# Designing an antibody Fv against a TnsA endonuclease domain protein

The target is a TnsA endonuclease N-terminal domain-containing protein from Moritella viscosa.

Target sequence: MYTRNIERPSRTKNVFKFSSLKMSRIIAVESSLEFLACFHFEYSPDVLSFKSQPKGFYYKCHNKKLPYTPDFQIKRKSNNKASFVEIKPKVKASHPEFIEKFVLRIEKSESLGKDLILLTERVLSAEPYISNLKLFHRYAGFCNGQL

Starting Fv, with VH and VL each numbered sequentially: VH: EVQLVQSGAEVKKPGASVKVSCKASGYTLTNSNIYWVRQAPGQGLEWIGEIFRVFGIINFNEKFKSRATLTVDTSTSTAYLELSSLRSEDTAVYYCARGLYLAYWGQGTLVTVSS VL: DIQMTQSPSSLSASVGDRVTITCKASQNVYDRLAWFQQKPGKAPKGLIYSADDLYSGVPSRFSGSGSGTDFTLTISSLQPEDFATYYCQQSLSTPLTFGQGTKVEIK

Here is the predicted structure of the unmutated complex.
Amino acid sequence: MYTRNIERPSRTKNVFKFSSLKMSRIIAVESSLEFLACFHFEYSPDVLSFKSQPKGFYYKCHNKKLPYTPDFQIKRKSNNKASFVEIKPKVKASHPEFIEKFVLRIEKSESLGKDLILLTERVLSAEPYISNLKLFHRYAGFCNGQL
Amino acid sequence: EVQLVQSGAEVKKPGASVKVSCKASGYTLTNSNIYWVRQAPGQGLEWIGEIFRVFGIINFNEKFKSRATLTVDTSTSTAYLELSSLRSEDTAVYYCARGLYLAYWGQGTLVTVSS
Amino acid sequence: DIQMTQSPSSLSASVGDRVTITCKASQNVYDRLAWFQQKPGKAPKGLIYSADDLYSGVPSRFSGSGSGTDFTLTISSLQPEDFATYYCQQSLSTPLTFGQGTKVEIK
């Protein structure tokens, strides 16, 4: 359930680093929308853990095995299963080609024991909620760093 | 383990409506595809329609499109099929199922339409 | 609409026999095919998805094969609990359609 081909992104995609207290590490992501998702995972009481770039899997599409790597894997208190998360702008998520493949990815993910969740800017960019999370996060590391 | 629990059997008169519920146990329906299938006595399986919650898409078998309504209440993890203008040929066991290949089925709801 | 045709419509076999059921689609459905088992008075149960993948908990005597328009369900050694009606179903395009069913009777 691993693919090296998807893990070789464009050499210029190392854009955002999220300093997670929940995970005690820096989470590297490739887009501003994924960066917003980190705020949601960090401060959600239902999210026990999260990581970017989880191990991917193959799914079948029109008799071909295609690789897929979800953007995140999270573990939630409310669900005994781990969940995969795809982060996609709503415009791109509305394309028929994306929908066709994503439905197959959901089925394969569930066969592996994990939900696959789609998040767009409609959820991730909601104001004033996201502005409050950004402000809180800015100061959280300062308080813990005073030890 | 996923379980889908449907509402109990119903007896209706021609022209009435019926609303069958399908509650997911142990899982949420937020990203699940829900399918509705019926089986008339002694007959095969007939797809009624589907709801793709993740994309907000609802598709119907054309035969039912004018009479069927599919909804999901995510706060209760319950899907609903409402079928109006019932006829005697609508007598069947109505099933909900989820997953792209209909992996998980509810126990079925017998709807009997008789005068 | 994509028509799904099963053969045979019924069969009788002995415990231990190899049983083969075929399903033909009226047009290419790729690997978007599932097989179901239904016992009297019960809901259908998924056996095979994506043409040849077994669901968890399905005995390994069940297998699926084929692609495109011609598909096969095989029971390698029929057991008494395999008495049921079997359906194929395409999941490529709406309306989703089922085969007419194959009744398997054990003698």

All structures and binding effects described here are computational predictions, not measurements.

## The CDR2 loops

In the first trial, the predicted effect of VL Tyr55→Arg on binding was severely detrimental. This CDR-L2 tyrosine had only grazed target Glu107. Arginine might seem a natural partner for glutamate, but the variant had no reliable docked structure, and so faint an original contact does not explain why.

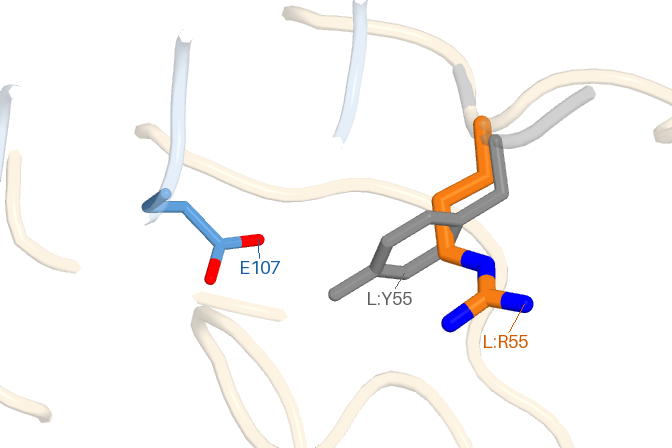
VL Tyr55→Arg near target Glu107, overlaid on the earlier pose, with the old side chain gray, the new one orange and target residues blue. Here and below, any dashes link polar atoms that lie close in one sampled model; the description keeps to bonds found in a majority of the models.

Binding was next evaluated for VH Val54→Leu, which was predicted to help. Both side chains packed against target Leu118 from CDR-H2, and the longer leucine may have filled this hydrophobic spot better. Elsewhere, the backbone of VL Asp31 gained a hydrogen bond to target Asn63, while VH Asn31 stopped packing against target Ile117. This variant became the running best.

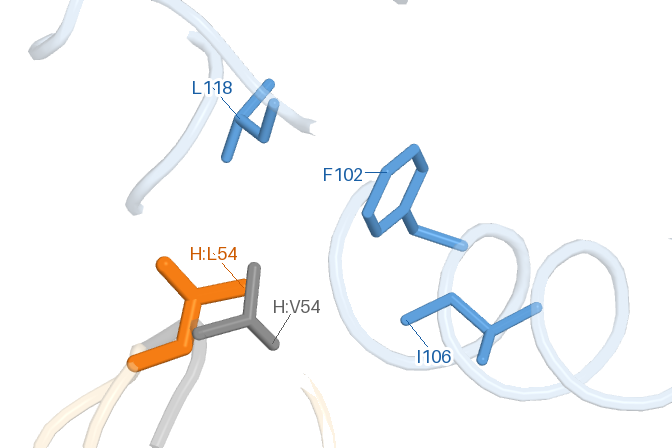
VH Val54→Leu with target Phe102, Ile106 and Leu118.

## Position 32 in each chain

The computed outcome of VH Ser32→Arg was a gain in binding. The CDR-H1 serine had hardly reached target Glu110, whereas arginine formed a salt bridge with it and packed against target Ile106. A long, greasy stem with a positive tip probably suited this mixed surface. Although VH Tyr101 lost its packing on target Glu107, the substitution joined Leu54 in the running best.

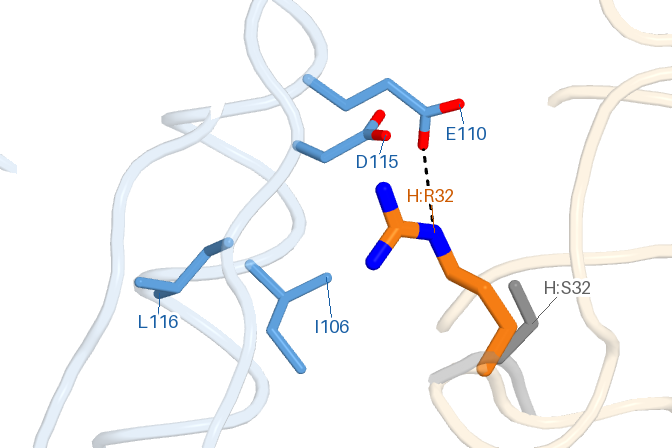
VH Ser32→Arg with target Ile106, Glu110, Asp115 and Leu116.

VL Arg32→Tyr left the Fv a much weaker predicted binder. The CDR-L1 arginine had rested against target Leu104, and with tyrosine the complex could not be placed with confidence. A rigid ring may be a poor substitute for a flexible, charged chain here.

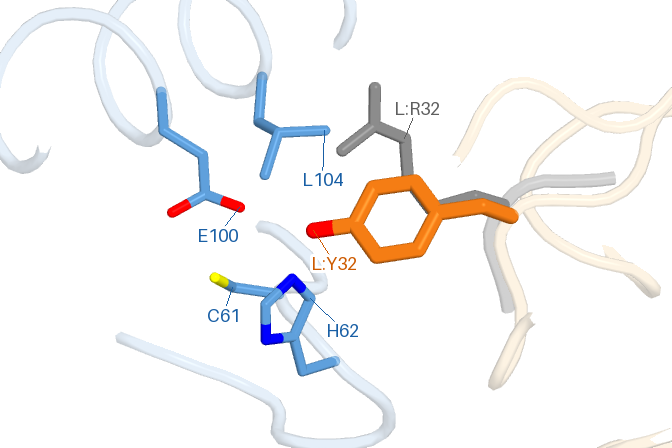
VL Arg32→Tyr, overlaid on the earlier pose, with target His62, Glu100 and Leu104.

## VH tyrosines near the acidic helix

Bearing VH Tyr27→Arg, the Fv was predicted to bind with about unchanged strength. The CDR-H1 tyrosine had made no consistent target contact. Arginine formed salt bridges with target Glu110 and Asp115, and VH Tyr101 regained its packing on target Glu107. With VH Arg32 and Arg98 already paired to Glu110, another positive charge may have been redundant. The running best kept Tyr27.

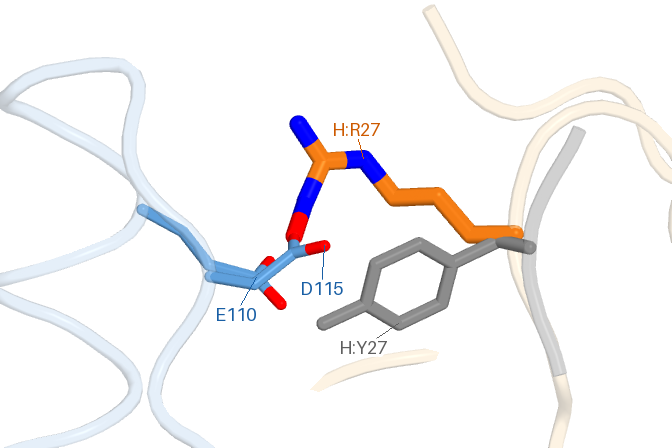
VH Tyr27→Arg with target Glu110 and Asp115.

The modelled effect of VH Tyr101→Leu was detrimental. This CDR-H3 tyrosine had only brushed target Leu104 and Glu107. Leucine packed against Glu107, as did VL Tyr49, while VL Arg32 gained a salt bridge to it and VH Arg32 packed on target Glu110. However, neighboring VH Leu100 lost its packing on Leu104 and Glu107 and its backbone hydrogen bond to Glu107. The tyrosine may have mattered mainly by holding that neighbor in place.

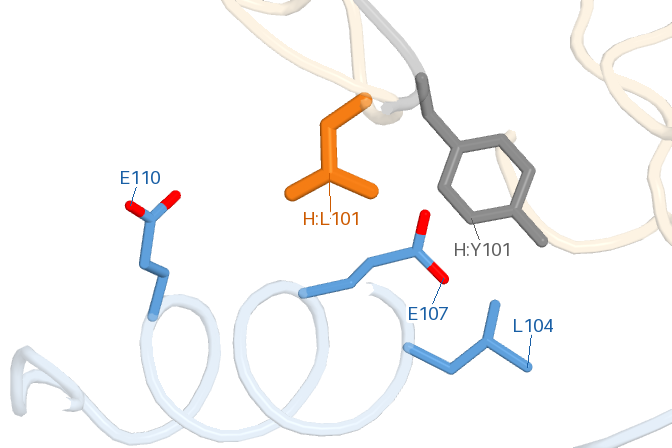
VH Tyr101→Leu with target Leu104, Glu107 and Glu110.

## VL and the target segment from Lys60 to Asn63

Binding was evaluated for VL Asp31→Gln, which was predicted to hurt it badly. The CDR-L1 aspartate had packed against target Asn63, with hydrogen bonds running from its side chain to the Asn63 backbone and from its own backbone to Asn63. Glutamine kept only the latter bond. A new salt bridge between VH Arg32 and target Asp115 apparently could not make up for the lost carboxylate.

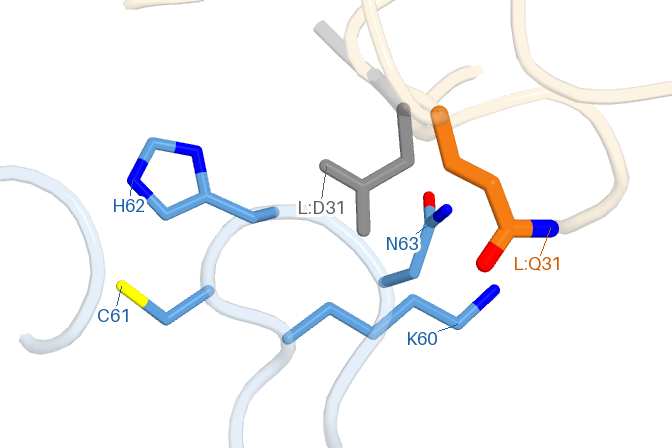
VL Asp31→Gln with target Lys60, Cys61, His62 and Asn63.

The predicted outcome of VL Tyr30→Leu was a large loss of binding. In CDR-L1, the tyrosine had lain against target His62 and Asn63, while the leucine variant found no dependable pose. A broad aromatic face probably suited this polar loop better than a smaller, branched side chain.

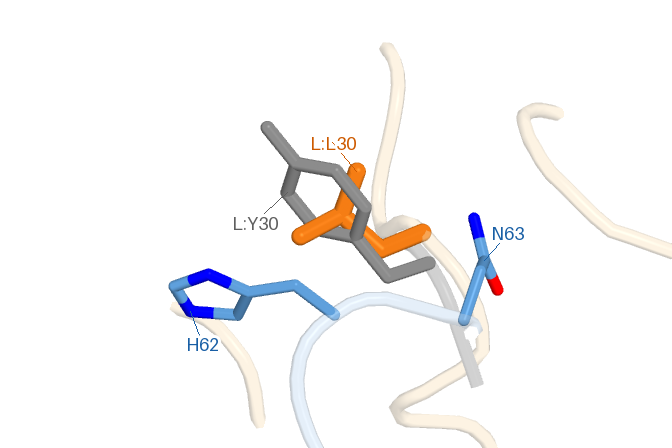
VL Tyr30→Leu with target His62 and Asn63.

VL Ser50→Tyr left the Fv a far weaker binder in the prediction. The backbone of this CDR-L2 serine had hydrogen-bonded to target Lys60. Tyrosine instead packed on target His62 and hydrogen-bonded to target Glu100, and the whole pose shifted. VH picked up some packing, but VL Tyr30 lost target His62, and VH Arg32 and Leu100 lost packing on target Ile106 and Glu107, respectively. The ring was probably too bulky for the original arrangement.

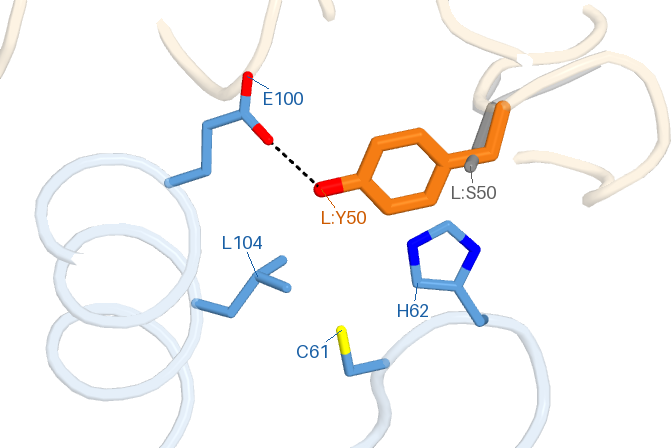
VL Ser50→Tyr, with the old binder overlaid on the new pose, beside target His62, Glu100 and Leu104.

Bearing VL Asp31→Asn, the Fv was expected to bind much less strongly. No trustworthy pose emerged to compare with aspartate's hold on target Asn63. Asparagine is nearly the same size as aspartate, so extra length could not explain both this result and the glutamine one. The shared loss of a negatively charged hydrogen-bond acceptor was the likelier cause.

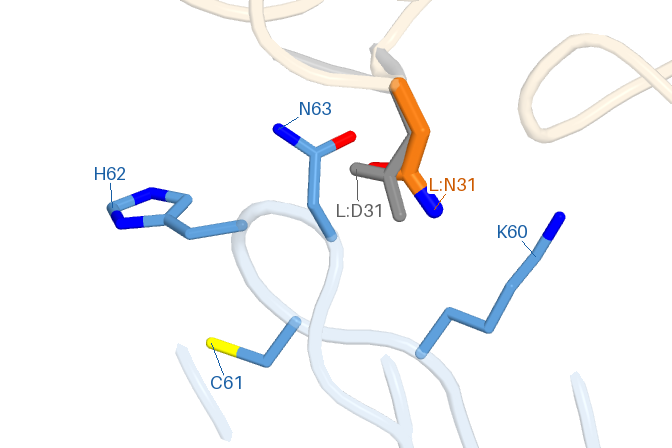
VL Asp31→Asn, overlaid on the earlier pose, with target Lys60, His62 and Asn63.

## CDR-H3 against the helix

The computed effect of VH Arg98→Tyr was strongly detrimental. Arginine had formed a salt bridge with target Glu110, which tyrosine scarcely touched. VH Arg32 gained packing on Glu110, and VH Ile57 on target Ile99, but these seemed a poor exchange for the charge pair.

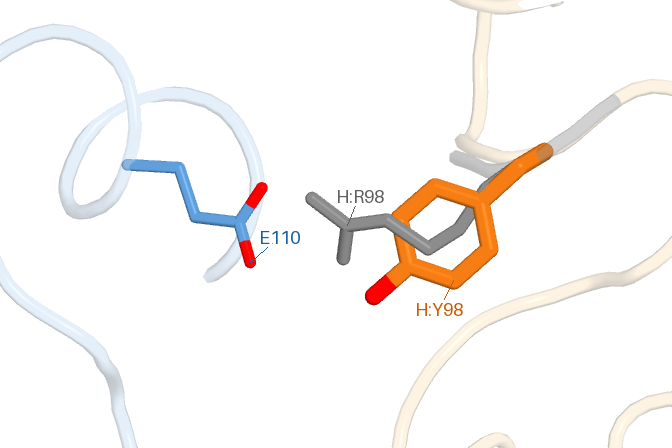
VH Arg98→Tyr with target Glu110.

Binding was evaluated for VH Leu100→Lys, which hurt it greatly in the model. Leucine had packed against target Val103, Leu104 and Glu107, with a backbone hydrogen bond to Glu107. Lysine kept all of this except the Leu104 contact, and VL Arg32 gained a hydrogen bond to target His62. Despite the nearby glutamate, the site appeared to favor a branched hydrophobic side chain over a positive charge.

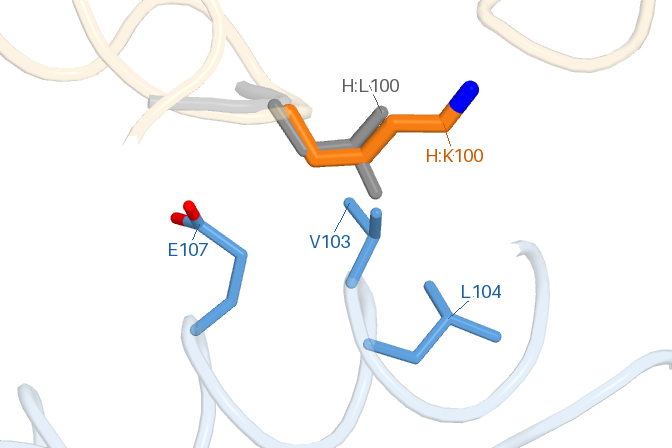
VH Leu100→Lys with target Val103, Leu104 and Glu107.

## Charged residues in CDR-L1 and CDR-L2

The modelled outcome of VL Arg32→Ser was a loss of binding, though milder than with tyrosine. Serine made no lasting contact where arginine had packed on target Leu104, and neighboring VL Asp31 lost its backbone hydrogen bond to target Asn63. With both a small and an aromatic replacement faring worse, arginine's combination of reach, flexibility and charge seemed to matter.

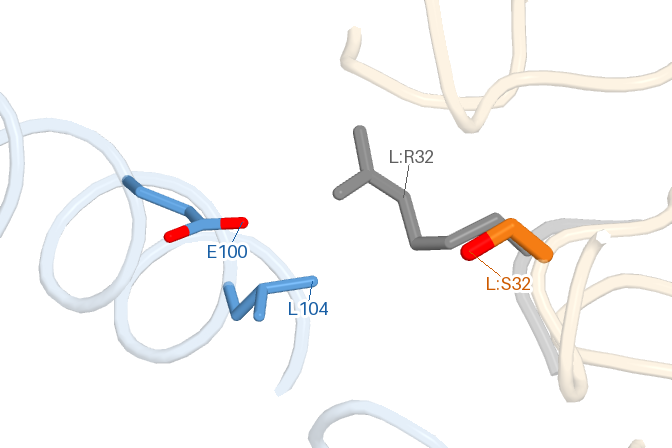
VL Arg32→Ser with target Glu100 and Leu104.

VL Asp52→Leu left the Fv a much weaker predicted binder. Aspartate had formed a salt bridge with target Lys60, and the leucine variant could not be docked reliably. Leucine has no charge to offer lysine, and neighboring VL Asp53, which also paired with Lys60, apparently was not enough alone.

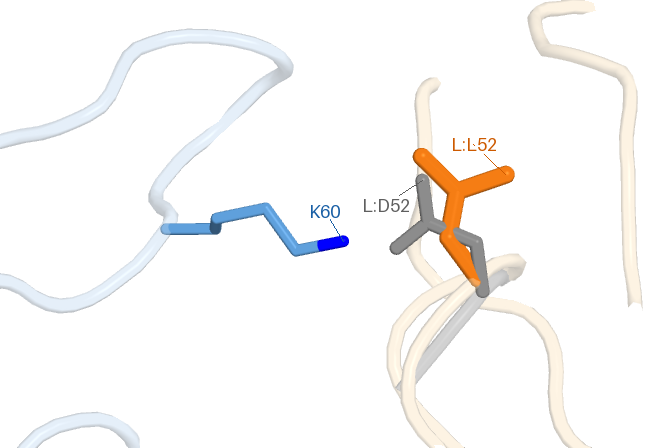
VL Asp52→Leu, overlaid on the earlier pose, with target Lys60.

## CDR-H1 and the strand from Asp115 to Leu118

Bearing VH Asn31→Gln, the Fv was predicted to bind more strongly. Asparagine had hydrogen-bonded to the backbone of target Leu116. Glutamine, one methylene longer, bonded to the backbone of target Leu118 instead and packed against target Ile117. This may have made room for VH Arg32, which took over the Leu116 backbone and added a salt bridge to target Asp115. VH Tyr101 regained packing on target Glu107, while VH Phe52 lost its contact with target Val103. The substitution was kept.

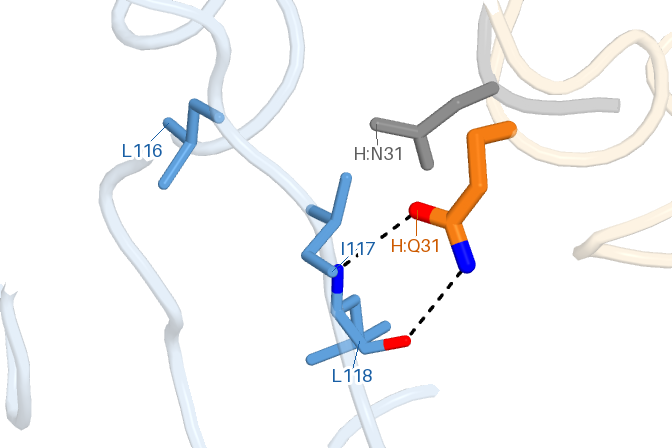
VH Asn31→Gln with target Leu116, Ile117 and Leu118.

## What this target wants from a binder

The best design overall carried VH Asn31→Gln/Ser32→Arg/Val54→Leu, with VL unchanged. Its interface was modelled with confidence, and its predicted binding was far better than that of the starting Fv.

Final sequence: VH: EVQLVQSGAEVKKPGASVKVSCKASGYTLTQRNIYWVRQAPGQGLEWIGEIFRLFGIINFNEKFKSRATLTVDTSTSTAYLELSSLRSEDTAVYYCARGLYLAYWGQGTLVTVSS VL: DIQMTQSPSSLSASVGDRVTITCKASQNVYDRLAWFQQKPGKAPKGLIYSADDLYSGVPSRFSGSGSGTDFTLTISSLQPEDFATYYCQQSLSTPLTFGQGTKVEIK

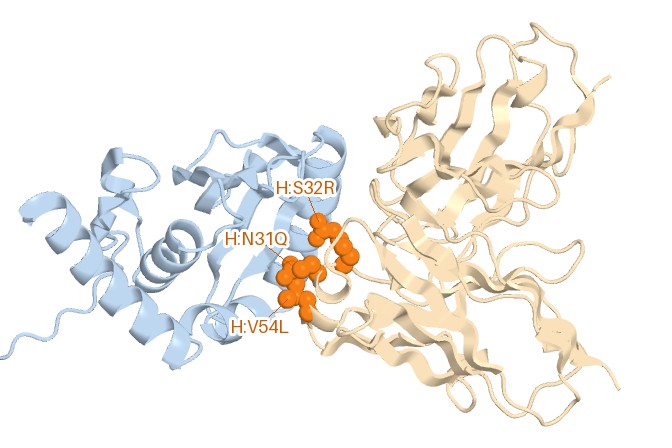
The whole final complex, with the target pale blue, the binder pale orange and side chains that differ from the start as orange spheres.

On the target's hydrophobic surface, the predictions favored nonpolar side chains: VH Leu54 against Leu118, and VH Leu100 against Val103 and Leu104, apparently supported by VH Tyr101. VH Phe55 and Ile57 also packed on this surface, around target Ile99, though neither was varied. Along the adjoining strand and acidic patch, the predictions favored VH Gln31 reaching the target backbone and arginines at VH 32 and 98 pairing with target Glu110.

In VL, they favored the existing residues: aromatic Tyr30 against target His62, acidic Asp31 at target Asn63, small Ser50 and acidic Asp52 at target Lys60, and Tyr55 near target Glu107. They also favored VL Arg32, which in the final model packed on target Leu104 and formed a salt bridge with target Glu100.

The predictions argued against removing these charges, adding bulk at VL 50, or placing a positive residue at VH 100 or VL 55 merely because a glutamate lay nearby. New contacts alone did not ensure better predicted binding, especially when they displaced established ones.